The target is a putative transcriptional regulator of the Mar family from Thermotoga. Its binding site is largely helical, with aromatic and aliphatic side chains interspersed with serines, threonines and stretches of loop. The binder is an 82-residue minibinder with three helices.

Target sequence: MDALEIFKTLFSLVMRFSSYLPSNEEISDMKTTELYAFLYVALFGPKKMKEIAEFLSTTKSNVTNVVDSLEKRGLVVREMDPVDRRTYRVVLTEKGKEIFGEILSNFESLLKSVLEKFSEEDFKVVSEGFNRMVEALSREGR

Starting binder sequence: GPEAKAAILGLMVTGEIAFMRIMALRAKGSKMTKKEKKLLKQLRLTNALAVVIAKQIAIEEGDEEAKEAVEEQLRESAEARN

Predicted structure:
């Protein structure tokens, strides 16, 4: 099976599972860094601005812009950190929690569907195949 | 665990390949269809979720190779969409 056939196979798999892929109109047009910041806070709870900057490997000034955008959308707010009162932490609003709940439900359904269909040995074979493809794409250029 | 890690890596690779295909079509001057635009947004969201989870798992497990792979994905995604 050549690289083109592998690509066609993977693309058809994505199309088959497209109904399980998360979709949300309120976040579909976010910049990538805004989306990462939102999901980081949503998945792992309240975060200081510095923690978001470190996780995203970006500057504090960029995180300030990102959080300002998320606040304007009504998805997060800053609140004073109860442990370190000189800092703020970014937390989800109720709207942010509702949007994340929809996204998480779809993603969990996708993962459950995959896990129910494959044995542990199937996952090992598939995982090794994906790792080899990532190495080849990263190493060989084209 | 290992099963979750494999599923996350699979989603990341699948999303990357689909994204590269769509960008190659755009480079040829082709217009993206409505279906392609929707799929790209869905893949982007799915990939973003997987990347955030994978990075946190790599940090918690101390897996420096996984950290570097996820960091490269973060840098490329930020550059492409800026």

All structures and effects on binding described here are inferred by computation, not observed in experiments. Each variant carries a mutation in the template, meaning the best binder so far, and is judged against it.

## Variant 1: L74->M

The L74->M variant likely engages the target far more strongly than the starting binder. In binder helix 3, both leucine and methionine rest against target Y36, while binder S77 loses its hydrogen bond and packing with that tyrosine. The flexible, unbranched methionine may fit the ring better, though the contacts alone do not explain so large a gain. This variant becomes the template.

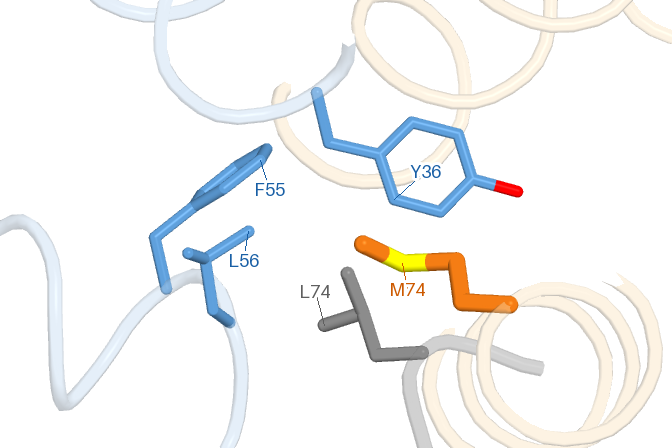
L74->M near target Y36, F55 and L56, with the old side chain in gray, the new one in orange and target residues in blue. Only one of the repeated predictions is pictured each time, with dashes for its possible hydrogen bonds; the text counts only contacts that most of the models share.

## Variant 2: R81->D

Consider R81->D, which is predicted to leave binding much as it is. In the template, this loop arginine has no stable partner on the target. Aspartate hydrogen-bonds to the side chain and backbone of target T32, but such bonds may only repay the cost of displacing water. The template keeps R81.

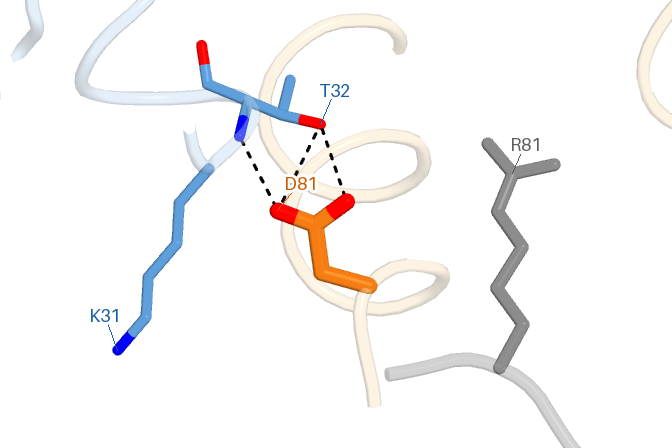
R81->D beside target K31 and T32, with the old binder superimposed on the new pose.

## Variant 3: L39->Q

The binder bearing L39->Q far outperforms the template in predicted binding. Leucine in helix 2 lies against target M15, which glutamine only grazes. The binder shifts: in helix 1, I17 gains contact with target F11 and V14, and M20 with target F7, while A18 leaves target F11. The benefit plausibly comes from this reseating more than from any bond made by glutamine. The template now carries L74->M/L39->Q.

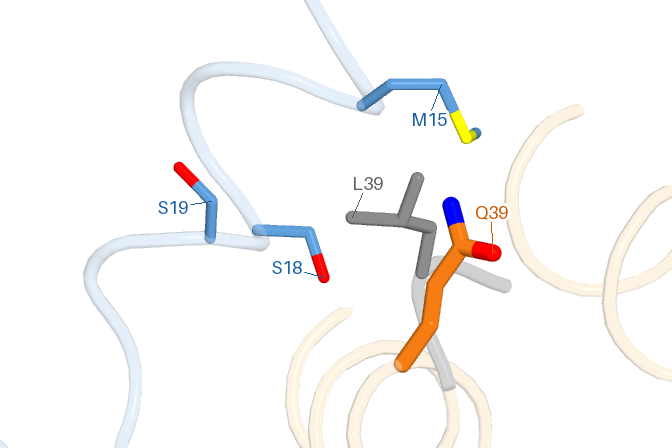
L39->Q near target M15, S18 and S19.

## Variant 4: V52->I

For V52->I, the prediction is essentially unaltered binding. Valine in helix 2 nestles among target Y36, Y40 and F55, whereas isoleucine keeps Y36 and F55 but loses Y40. This aromatic cluster seems to accept an extra carbon without rewarding it, and V52 stays.

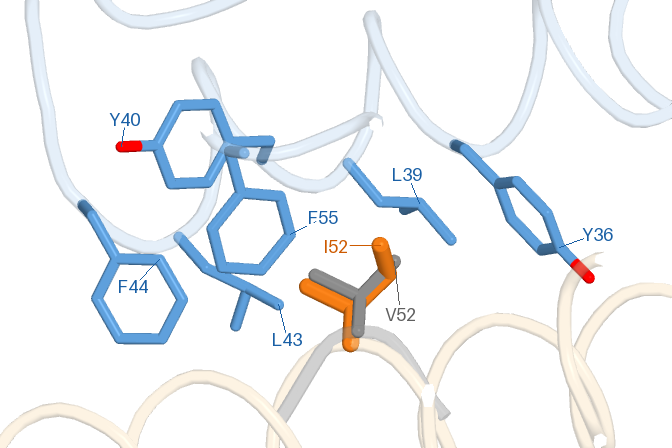
V52->I among target residues including Y36, Y40 and F55.

## Variant 5: L9->R

With the template as the baseline, L9->R keeps predicted affinity about level. Leucine in helix 1 touches target M133 and V134, and arginine touches target L137 instead. Its aliphatic stem may simply replace one hydrophobic contact with another. The mutation is not carried forward.

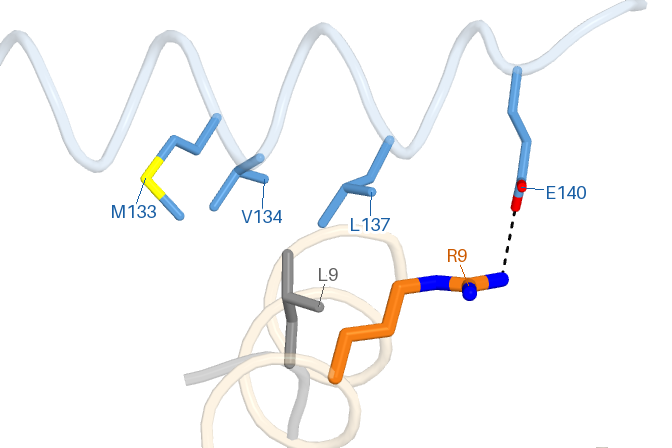
L9->R near target M133, V134, L137 and E140.

## Variant 6: K41->Q

The K41->Q variant's engagement with the target likely remains steady. Lysine in helix 2 meets target S23 and S28, and glutamine retains only S28. Nearby, binder R44 trades a hydrogen bond to target T32 for one to the backbone of target I27. The lysine's charge appears dispensable, but the template is unchanged.

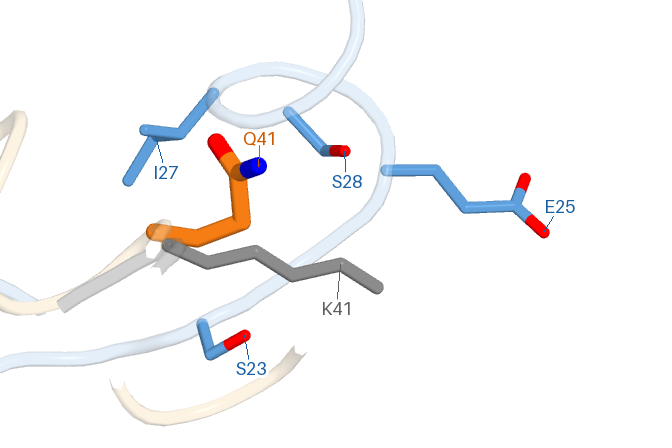
K41->Q near target S23, E25, I27 and S28.

## Variant 7: V51->Q

Consider V51->Q, which is expected to have little effect on binding. Valine in helix 2 leans on target Y36, while glutamine hydrogen-bonds to it. Tyrosine offers both a nonpolar ring and a polar hydroxyl, and the two kinds of contact seem of similar worth here. V51 is retained.

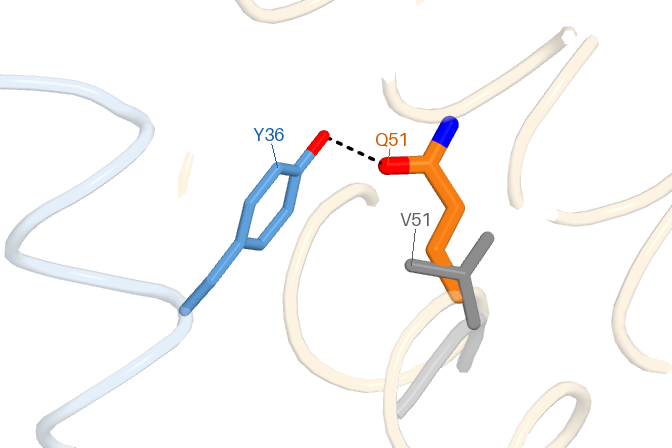
V51->Q beside target Y36.

## Variant 8: A48->M

The binder bearing A48->M is predicted to fall far short of the template. Alanine in helix 2 fits against target L35 and Y36. The methionine variant cannot be placed reliably on the target, so its contacts are unknown. A reasonable inference is that the helix approaches too closely here to admit a long side chain. A48 stays.

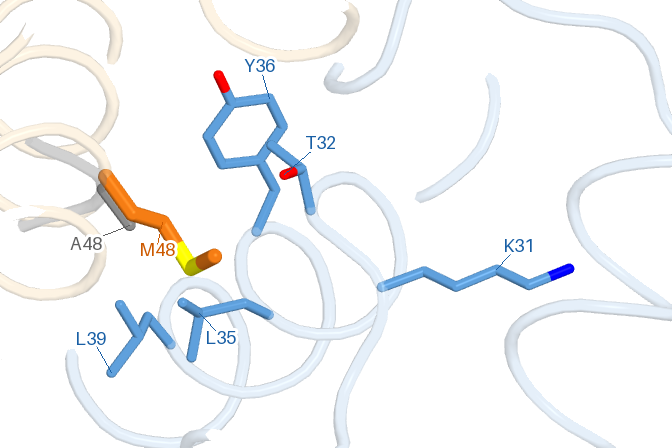
A48->M superimposed on the template's pose, near target T32, L35 and Y36.

## Variant 9: R21->G

For R21->G, the prediction is severely impaired binding. Arginine in helix 1 lies along target F11 and M15, whereas glycine scarcely reaches target F7 and F11. Binder I17 also loses target V14. Removing the side chain probably sacrifices useful packing, and glycine may loosen the helix as well. The template keeps R21.

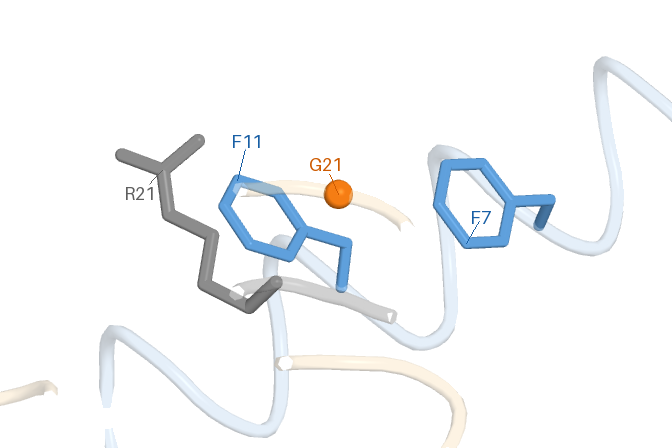
R21->G near target F7 and F11, with the old binder superimposed on the new pose.

## Variant 10: A78->S

Relative to the template, A78->S holds computed affinity near baseline. Alanine in helix 3 touches target T32, while serine only brushes target T32, T33 and Y36. The alanine contact seems to contribute little, and the mutation is not adopted.

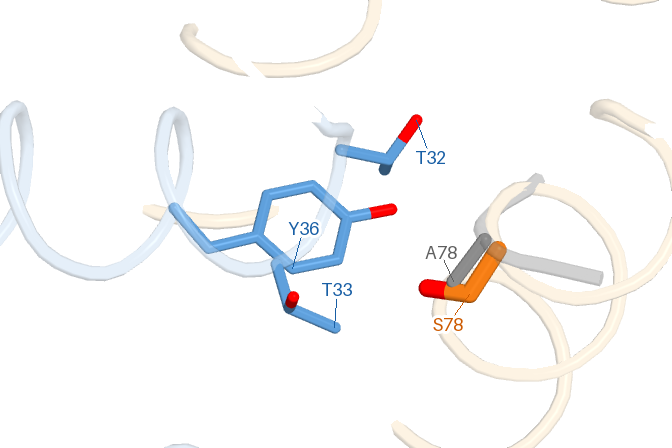
A78->S near target T32, T33 and Y36.

## Variant 11: V52->W

The V52->W variant's engagement with the target likely fades sharply. Valine sits among target Y36, Y40 and F55, but with tryptophan no dependable binding arrangement emerges. Since isoleucine is tolerated, the probable obstacle is the much greater bulk of the indole ring. V52 remains.

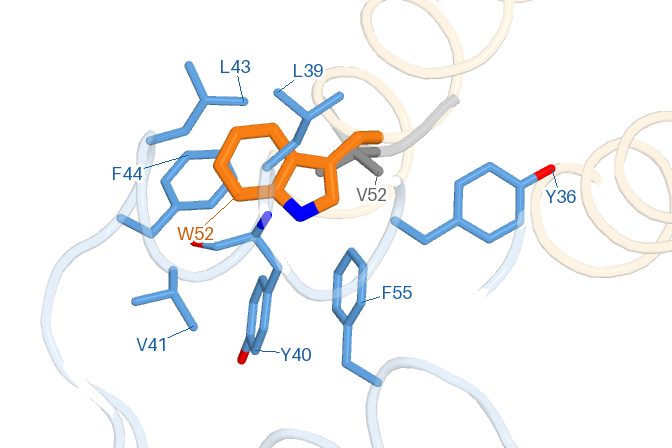
V52->W superimposed on the template's pose, among target residues including Y36, Y40 and F55.

## Variant 12: R21->Y

Consider R21->Y, which is predicted to weaken binding. Tyrosine keeps arginine's contact with target F11 but exchanges M15 for target L4, F7 and K8. The binder shifts, so that its I17 leaves target V14, its K41 leaves target S23 and S28, and its E3 approaches the like-charged target E120. The ring's new contacts apparently fail to offset this disruption. As with glycine, losing arginine's fit across F11 and M15 may unsettle the interface. R21 stays.

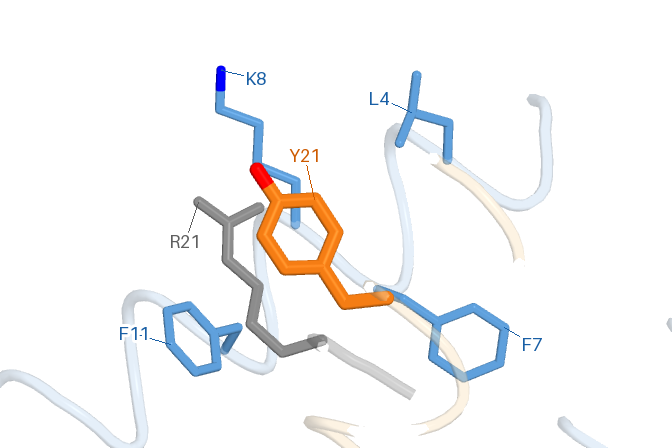
R21->Y near target L4, F7, K8 and F11.

## Variant 13: M20->I

The binder bearing M20->I is expected to perform like the template. Methionine in helix 1 rests on target F7, which isoleucine merely skims. This contact appears to matter little on its own, and the template keeps M20.

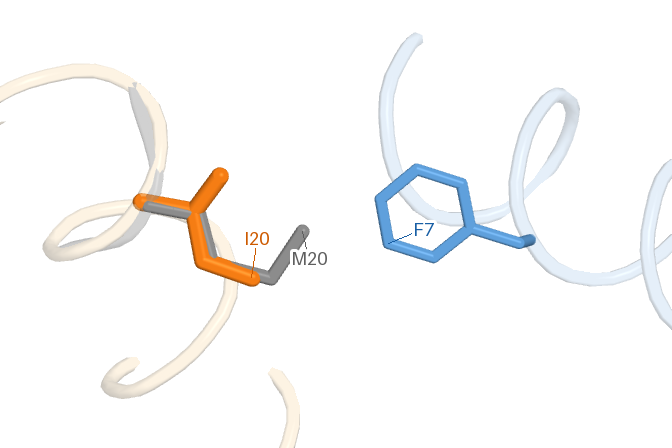
M20->I beside target F7.

## Variant 14: I17->L

For I17->L, computed binding is about the same. Leucine preserves isoleucine's contacts from helix 1 to target L10, F11 and V14 and adds target F7. Either isomer seems to cover this hydrophobic patch adequately. I17 is retained.

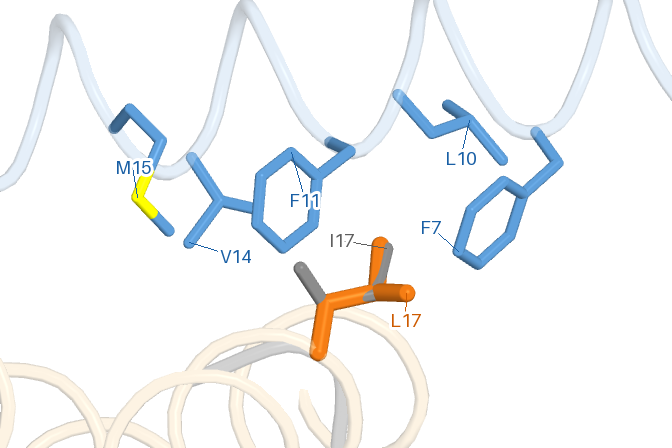
I17->L among target F7, L10, F11, V14 and M15.

## Variant 15: Q56->M

Against the template, Q56->M leaves predicted affinity roughly unchanged. Glutamine in helix 2 touches target F44, and methionine extends this to target Y40 and F55. Methionine generally suits aromatic neighbours, so the contacts do not explain the lack of gain. Q56 stays.

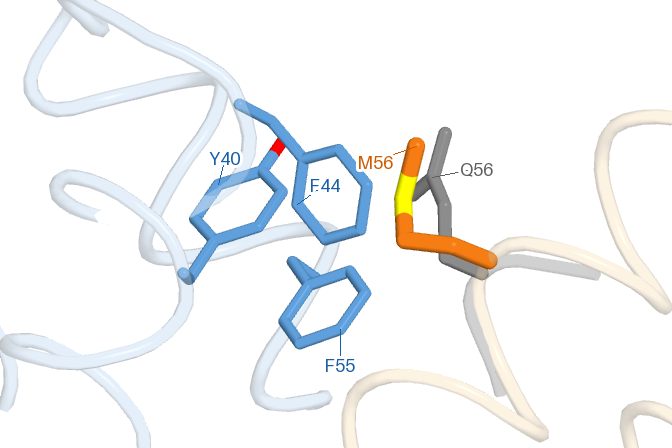
Q56->M near target Y40, F44 and F55.

## Variant 16: L43->K

The L43->K variant likely engages the target far more weakly. Leucine in helix 2 lies against target M15, and its backbone hydrogen-bonds to target S18. Lysine makes neither contact and touches target S19 instead. The binder shifts, pulling its M20 from target F7 and its K41 from target S23 and S28. The cost of burying a charge beside methionine may drive this movement. The mutation is not kept.

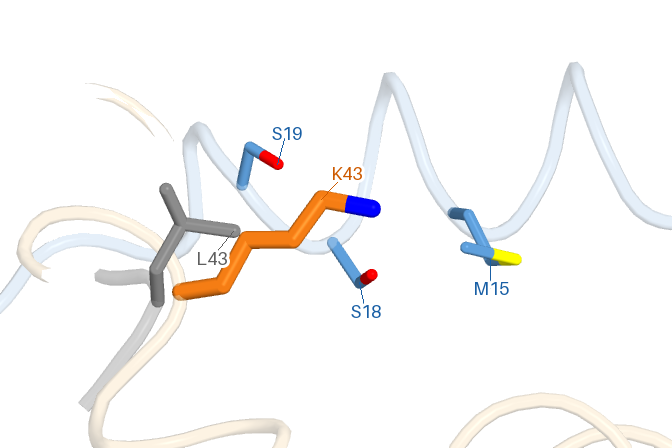
L43->K near target M15, S18 and S19.

## The resulting binder

The best design overall is L74->M/L39->Q, which is predicted to bind far better than the starting binder, with a confidently modelled interface.

Final binder sequence: GPEAKAAILGLMVTGEIAFMRIMALRAKGSKMTKKEKKQLKQLRLTNALAVVIAKQIAIEEGDEEAKEAVEEQMRESAEARN

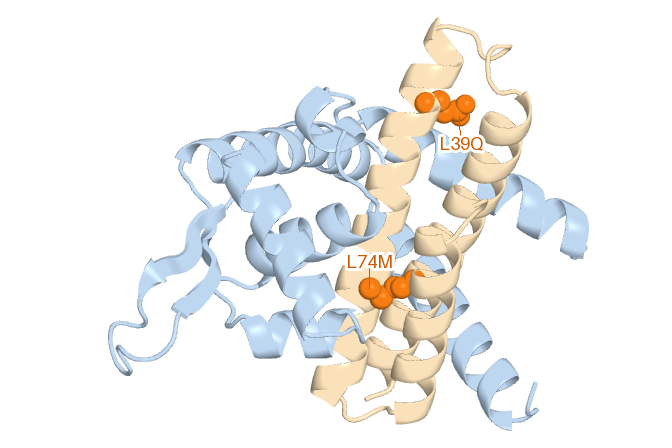
The final complex, with the target in pale blue, the binder in pale orange and the side chains of L74->M/L39->Q as orange spheres.

The predictions favor a binder that lays helix 2 closely along the target. This calls for a small side chain at binder position 48 against target L35 and Y36, a modest branched one at 52 in the aromatic cluster, and a hydrophobic one at 43 against target M15. Binder L45 and L49 add nonpolar packing, and Q42, R44, T46 and K55 add hydrogen bonds, although no variant tests these directly.

Around that core, the predictions favor methionine at binder position 74 beside target Y36 and glutamine over leucine at 39. In helix 1, they favor arginine at 21 across target F11 and M15, and accept either isoleucine or leucine at 17. The mutations tried at binder positions 9, 20, 41, 51, 56, 78 and 81 make little predicted difference, even when they add contacts. The changes to avoid, by these predictions, are a long side chain at 48, a bulky ring at 52, lysine at 43, and glycine or tyrosine at 21.